Editing a minibinder against ribulose-phosphate 3-epimerase

The starting design is a 65-residue minibinder with three strands and two helices, set against ribulose-phosphate 3-epimerase from Chloroflexota.

Target sequence, possibly one domain of the protein: MVSEARVLIAPSVLSANFADLGREVRAVTDAGADLIHVDIMDGLFVPAISFGEVVVDAIRANTDVPLNIHLMIQEPETLLSTFAKVESDQILVHAEACGHLHRTVCRIKDKGNQVGVAINPGTPLSAVEDVLPLLDMVMICR

Starting binder: REPIVIHAFNVAAVRRALAERDLRRFADEDDELVRRVVELARERGLEATPVPSDDSVLIRLRRRR

Folding the sequences together gives this model.
């Protein structure tokens, strides 16, 4: 018996058909998705640009489930007013992208959001050690 | 609760993931970094639950009571 093992299913918007995004978001929500996973990429921290606030607002208009927002952006603290404005959402930042990780984590927590830190395999564990008790989750990227 | 990110955005993929979620278990601790994060969390008095996703492992942290 696997009680307490219920995990939340979070389909990634990057895999959606953006020509029909509203319908696609409604469809996965109606199918029972628990969260919508949203990757924000700035072309600086990662070598691609995904989308920003305008698209996030369109996603939110088409679902009643929280967003799981993965900020793959340099210095994400400067954009928390943009991306961490809904308390039910989960916010992940990269340890490698934060000039002051502890402060950024605290600011996300002060906004009422669940907070996580993502790290790449080459990042030493010491990068997250001091903030670990403050986090709701750690993401290990592969 | 631990999100599993799936790299598909359609009804069939969501339904399949939901049907399989109770069979999902702690991802294999063979990943050295995952194991080290879990060990560190435990040393700090936290519960740590790793859950595999399509291209990552998400480790839920909870404070012990």
């Amino acid at each position: 018996m696997v009680s307490e093992a219920r995990v939340l299913i979070a389909p990634s918007v990057l895999s959606a058909n953006f020509a029909d995004l509203g319908r696609e978001v409604r469809a996965v929500t109606d199918a029972g998705a628990d969260l919508i996973h949203v990757d924000i990429m700035d072309g600086l921290f990662v070598p691609a640009i995904s989308f920003g606030e305008v698209v996030v607002d369109a996603i939110r208009a088409n679902t009643d489930v929280p967003l799981n927002i993965h900020l793959m952006i340099q210095e994400p603290e400067t954009l928390l007013s943009t991306f961490a404005k809904v308390e039910s959402d989960q916010i992940l930042v990269h340890a490698e992208a934060c000039g002051h990780l502890h402060r950024t984590v605290c600011r996300i927590k002060d906004k009422g959001n669940q907070v996580g830190v993502a790290i790449n395999p080459g990042t030493p564990l010491s990068a997250v050690e001091d903030v670990l008790p403050l986090l709701d989750m750690v993401m290990i990227c592969r | 609760r631990e999100p599993i990110v799936i790299h598909a955005f359609n009804v069939a993929a969501v339904r399949r993931a939901l049907a399989e979620r109770d069979l999902r278990r702690f991802a294999d601790e063979d990943d050295e970094l995952v194991r080290r994060v879990v060990e560190l969390a435990r040393e700090r008095g936290l519960e740590a639950t790793p859950v595999p996703s399509d291209d990552s492992v998400l480790i839920r942290l909870r404070r012990r009571r």

The binder's first strand pairs with the target's backbone from Leu8 to Ser12, and its third strand pairs with target Asp136 to Ile140. Each helix covers a mostly nonpolar patch, the first around target Ile9 and Ala31, the second around target Leu125 and Leu132. All structures and outcomes here are a model's predictions, plausible but untested by experiment. Edits name binder positions, and each variant is built on and compared with the best design so far, the current lead.

The first variant, p.Asn10Ile, is disfavored by the calculation. Both side chains only graze target Val28, so this loop position gains no packing from becoming hydrophobic. The contacts do not explain the loss.

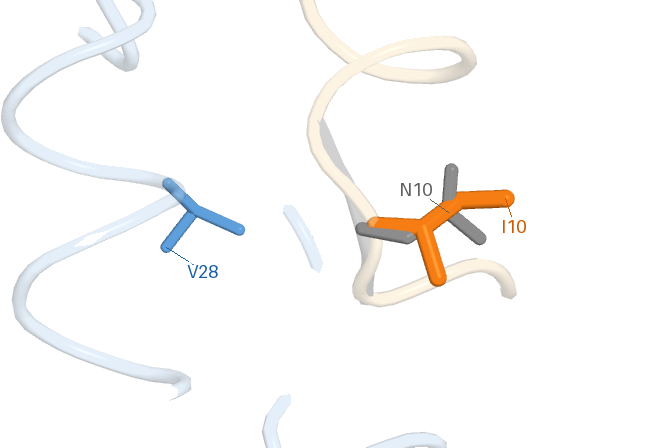
The p.Asn10Ile edit beside target Val28, with the old side chain in gray, the new one in orange and target residues in blue. Dashes in these pictures mark polar contacts in a single prediction; only those that persist from model to model count as bonds in the text.

The pair p.Pro3Ile + p.Leu61Phe is predicted to be neutral. In the first strand, Ile3 keeps target Leu35 and adds Leu8. In the third, Phe61 spreads beyond target Leu132 and Leu135 onto Asp136, Met137 and Val138. However, binder Val37 and Leu46 lose their packing on target Val138 and Leu132, so the ring may simply displace its neighbors. Neither edit is kept.

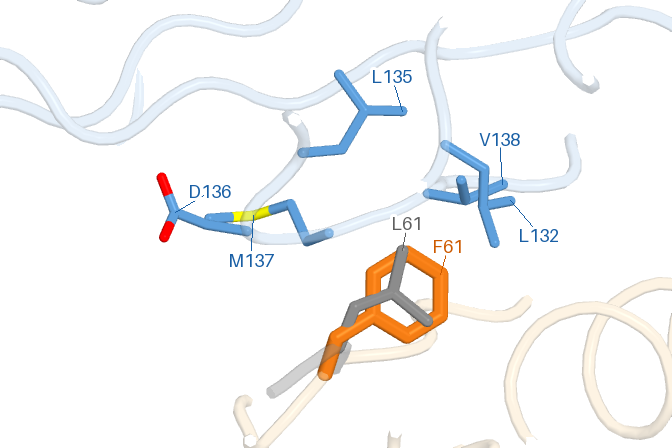
The p.Leu61Phe edit with target Leu132, Leu135, Met137 and Val138.

With p.Glu2Pro + p.Leu58Met, predicted affinity increases. Pro2 gives up a backbone hydrogen bond to target Leu8 and rests on target Met137, while binder Arg1 gains bonds to target Gln90 and Gln114. The longer, flexible Met58 retains target Met137 and Met139 and also reaches Leu92. Either edit could be responsible, and both enter the current lead.

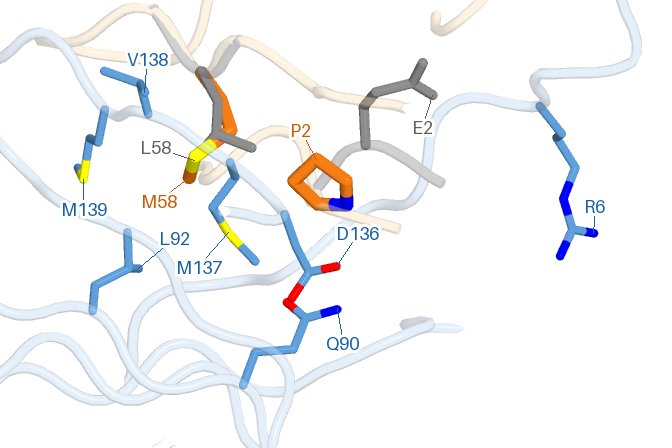
The p.Glu2Pro and p.Leu58Met edits near target Leu92, Met137 and Met139.

Next, p.Ile4Asn + p.Leu40Phe gives a predicted loss. Asn4 preserves the strand pairing and the contact with target Val7 but loses target Ile9, and the new contacts of binder Arg1 and Pro2 disappear. On the second helix, Phe40 touches the same residues as leucine did. A polar amide among nonpolar side chains is a plausible cause, though it is not tested alone.

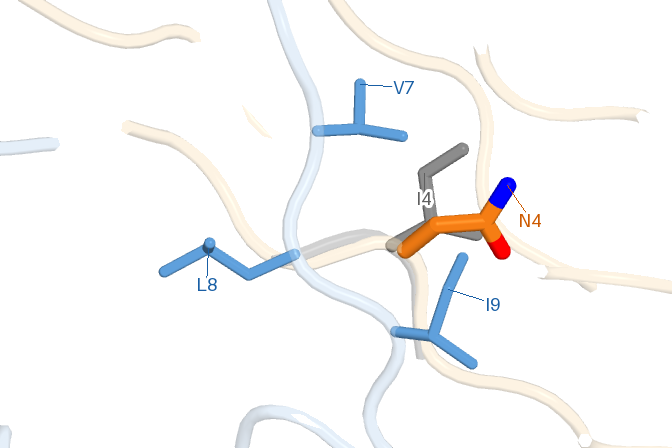
The p.Ile4Asn edit against target Val7, Leu8 and Ile9.

For p.Phe9Tyr + p.Leu61Gln, the predicted loss is large. Binder Phe9 fills a pocket lined by target Pro11, Val13, Val25, Val28 and Ile36; tyrosine stays there but loses Ile36. Gln61 forms hydrogen bonds to the backbone of target Leu132 and Leu135, yet packs only on Leu132. Both edits put polar groups in greasy surroundings, where shedding water probably costs more than new bonds repay.

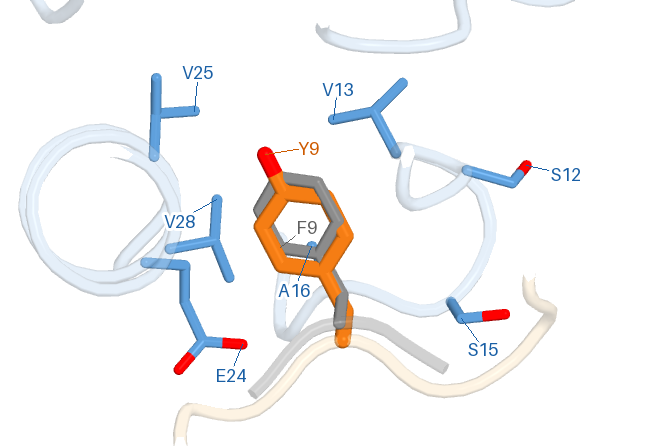
The p.Phe9Tyr edit among target Val13, Ala16, Glu24, Val25 and Val28.

The single edit p.Val14Tyr is predicted to be deleterious. On the first helix, valine nestles among target Pro11, Val28, Ala31 and Ala33. Tyrosine loses all of these and meets target Ile9 instead, suggesting a hollow too small for the ring.

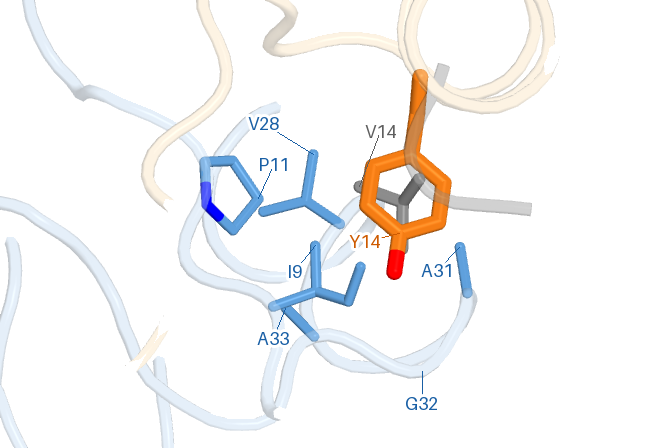
The p.Val14Tyr edit with target Ile9, Pro11, Val28, Ala31 and Ala33.

Tried alone, p.Pro3Ile is favored by the calculation and is carried forward. In the current lead, Pro3 touches target Leu8, Ala10, Leu35 and Asn68. Isoleucine keeps the leucines and exchanges the others for target Met137, while binder position 2 regains its backbone bond to target Leu8. A branched side chain probably suits this strand better than proline. The earlier neutral result came with Phe61 and a different background.

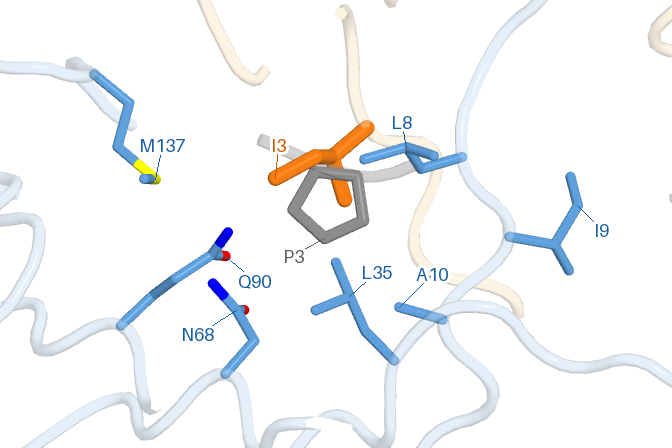
The p.Pro3Ile edit near target Leu8, Ala10, Leu35, Asn68 and Met137.

Combining p.Val5Ile + p.Arg63Pro leaves predicted affinity about the same. Ile5 lies on target His37 just as valine does, and Pro63 gives up only a glancing contact with target Pro133. The current lead stands.

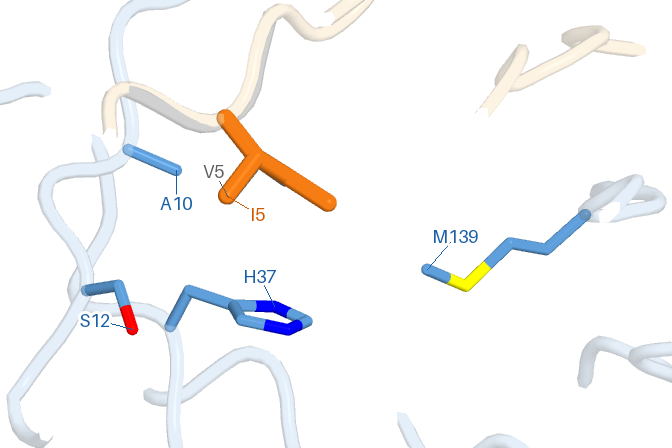
The p.Val5Ile edit beside target His37.

The variant p.Pro2Leu + p.Arg24Phe is strongly disfavored by the calculation. Leu2 adds packing on target Ala5 and a backbone bond to target Arg6. Phe24, replacing a loop arginine that hardly met the target, settles on target Val7. Meanwhile binder Phe26 loses Val7, and binder Glu29 loses its salt bridge to target Arg142. The loops may be rearranging, but these contacts do not account for so large a loss.

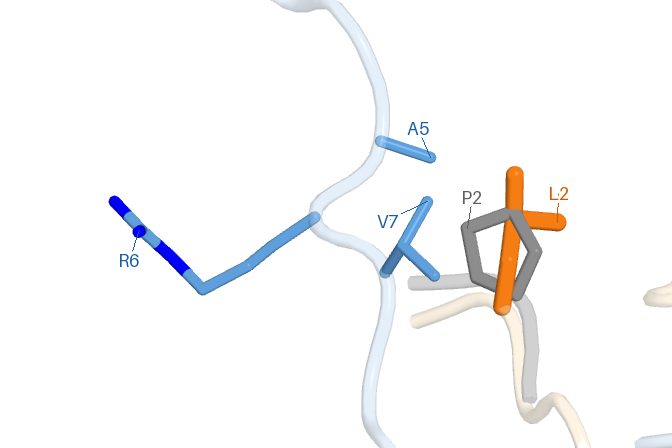
The p.Pro2Leu edit with target Ala5, Arg6 and Val7.

From p.Leu18Arg + p.Asp55Leu comes a predicted gain, and both edits are retained. Arg18 loses leucine's contact with target Ile9 but hydrogen-bonds to the backbone of target Gly32, just past the end of a helix, where free carbonyls welcome a positive donor. Loop residue 55 makes the same backbone bond to target Arg142 before and after. The new bond is an appealing explanation, but the two effects are not separated.

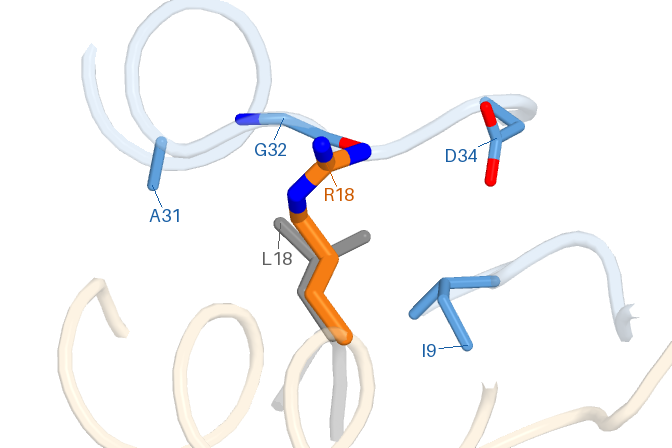
The p.Leu18Arg edit near target Ile9, Gly32 and Asp34.

The pair p.Ile4Leu + p.Leu40Ala is predicted to be beneficial and joins the current lead. Leu4 preserves isoleucine's packing on target Val7 and Ile9. Ala40 keeps target Leu125 but withdraws from Glu129 and Leu132, and binder Arg44 now lies across target Glu129, Leu132 and Pro133. The smaller residue may make room for the arginine, although the change at position 4 could also contribute.

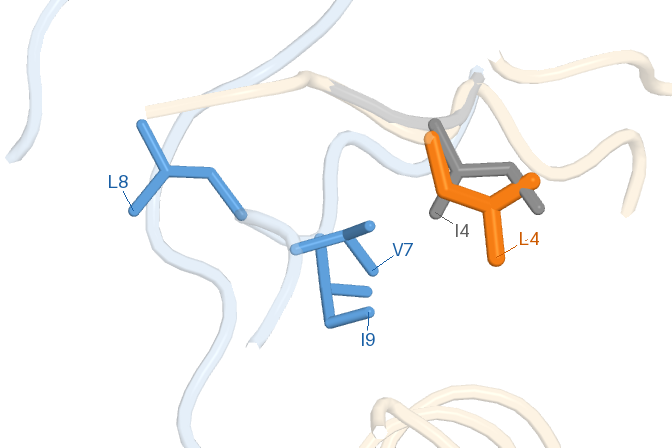
The p.Ile4Leu edit against target Val7, Leu8 and Ile9.

On the second helix, p.Leu33Glu + p.Val37Leu brings no clear predicted change. Glu33 keeps target Leu125 and Ile140 but loses Ile119. Leu37 extends from target Leu125 and Val138 to Leu132 and Ile140, while binder Val34 and Ala40 lose their packing. The gains and losses may cancel, and the pair is dropped.

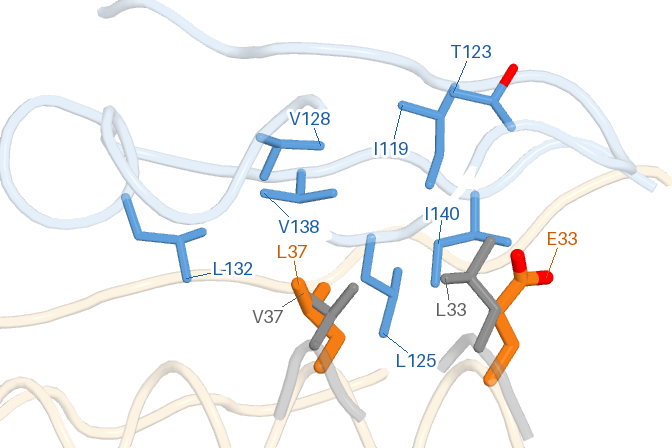
The p.Leu33Glu and p.Val37Leu edits among target Ile119, Leu125, Leu132, Val138 and Ile140.

The variant p.Val11Pro + p.Val37Leu is predicted to be neutral and is not kept. Pro11, on the first helix, holds target Ala27 but loses Ala31. This time Leu37 reaches nothing beyond valine's partners. As in the previous variant, binder Arg44 trades its salt bridge with target Glu129 for a hydrogen bond to that residue's backbone.

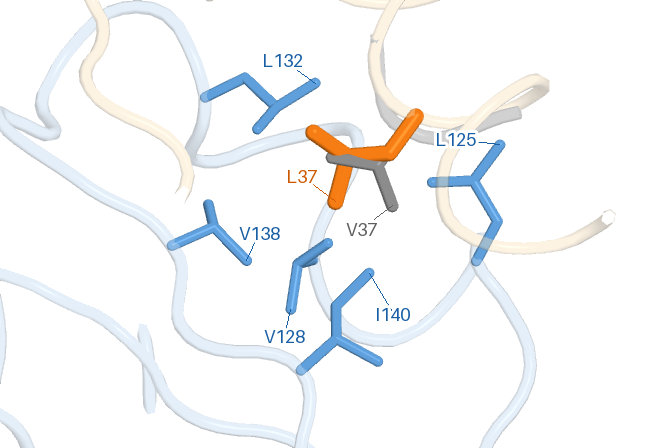
The p.Val37Leu edit with target Leu125 and Val138.

With p.Arg1Ser + p.Arg60Asp, predicted affinity holds steady and the current lead remains. Ser1 still touches target Leu8 but loses the bonds to the backbone of target Ser3 and Arg6. Asp60 loses the bond to target Gln114. These bonds may be worth little, or may be offset by a new salt bridge between binder Arg21 and target Asp34.

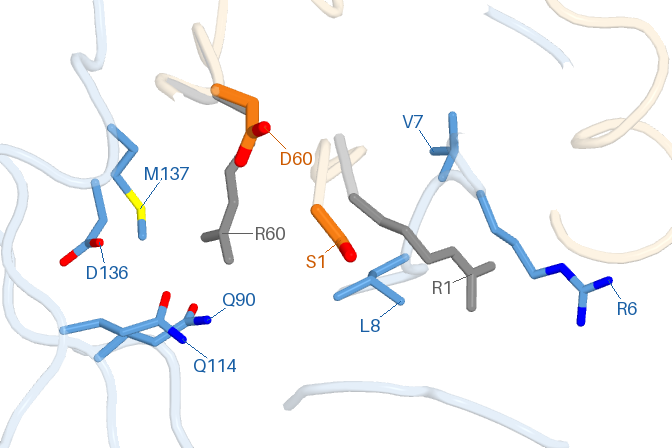
The p.Arg1Ser and p.Arg60Asp edits near target Arg6, Leu8, Gln114 and Asp136.

Under p.Leu33Glu + p.Leu55Asp, predicted affinity decreases. Glu33 now loses both target Ile119 and Leu125, keeping only Ile140, while the restored Asp55 retains the backbone bond to target Arg142. A carboxylate probably fits this nonpolar patch poorly, and Leu37 may have compensated earlier. But leucine at 55 was part of a predicted gain, so its removal may matter too.

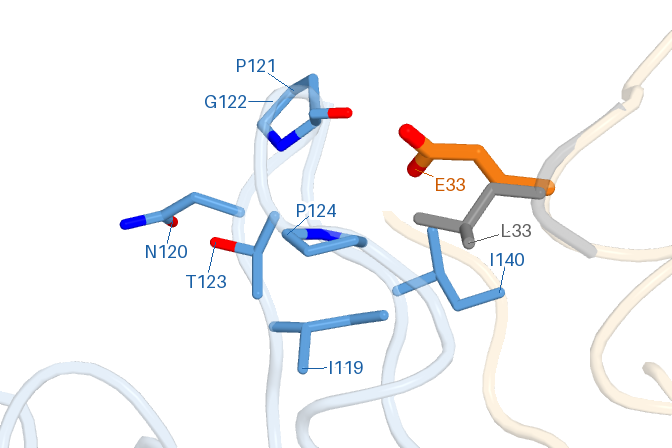
The p.Leu33Glu edit beside target Ile119 and Ile140.

The combination p.Arg18Lys + p.Ser56Leu is neither favored nor disfavored by the calculation, and is not adopted. Lys18 keeps the bond to target Gly32 and adds packing on target Ile9 and a salt bridge to target Asp34. Leu56, in the third strand, touches target Met139 as serine does. Exposed salt bridges compete with water, which may be why the extra contacts bring no predicted gain.

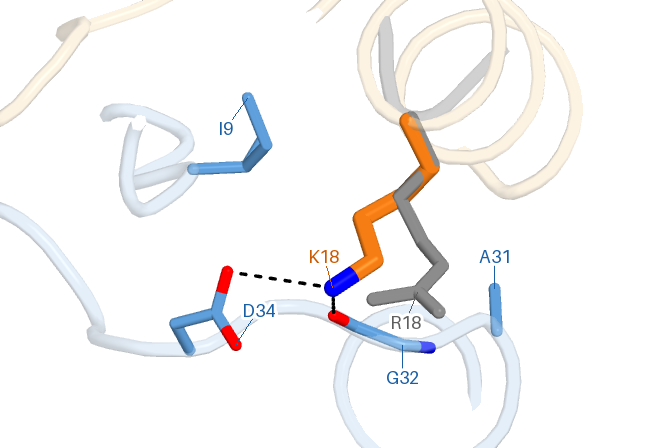
The p.Arg18Lys edit with target Ile9, Gly32 and Asp34.

The best design overall carries p.Glu2Pro + p.Pro3Ile + p.Ile4Leu + p.Leu18Arg + p.Leu40Ala + p.Asp55Leu + p.Leu58Met. It shows a large predicted gain over the start, with a confidently modelled interface.

Final binder: RPILVIHAFNVAAVRRARAERDLRRFADEDDELVRRVVEAARERGLEATPVPSDLSVMIRLRRRR

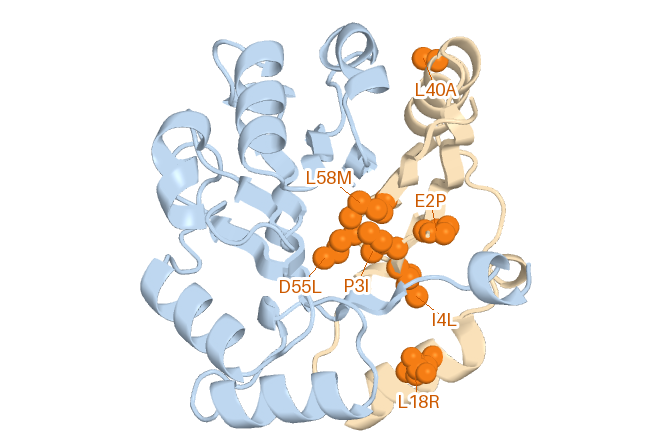
The whole final complex, with the target in pale blue, the binder in pale orange and side chains that differ from the start as orange spheres.

The predictions favor a binder that pairs with both target strands and covers their flanks with nonpolar side chains of fitting size. That means isoleucine at binder position 3, aliphatic residues at 4 and 61, phenylalanine at 9 in the pocket by target Val28, and a small residue such as valine at 14. On the second helix, Leu33 and Val37 cover the patch around target Leu125. With less certainty, because they arrive in pairs, the predictions also favor Pro2 with Met58, a basic residue at 18 near target Gly32 together with Leu55, and Leu4 with a small residue at 40.

The calculations argue against a bulky ring at binder position 14 and isoleucine at 10. From paired edits, they also caution against polar groups at 4, 9 and 61, acids at 33 and 55 together, and Leu2 combined with Phe24. Added contacts alone are a poor guide to a predicted gain, particularly when neighboring binder residues lose theirs.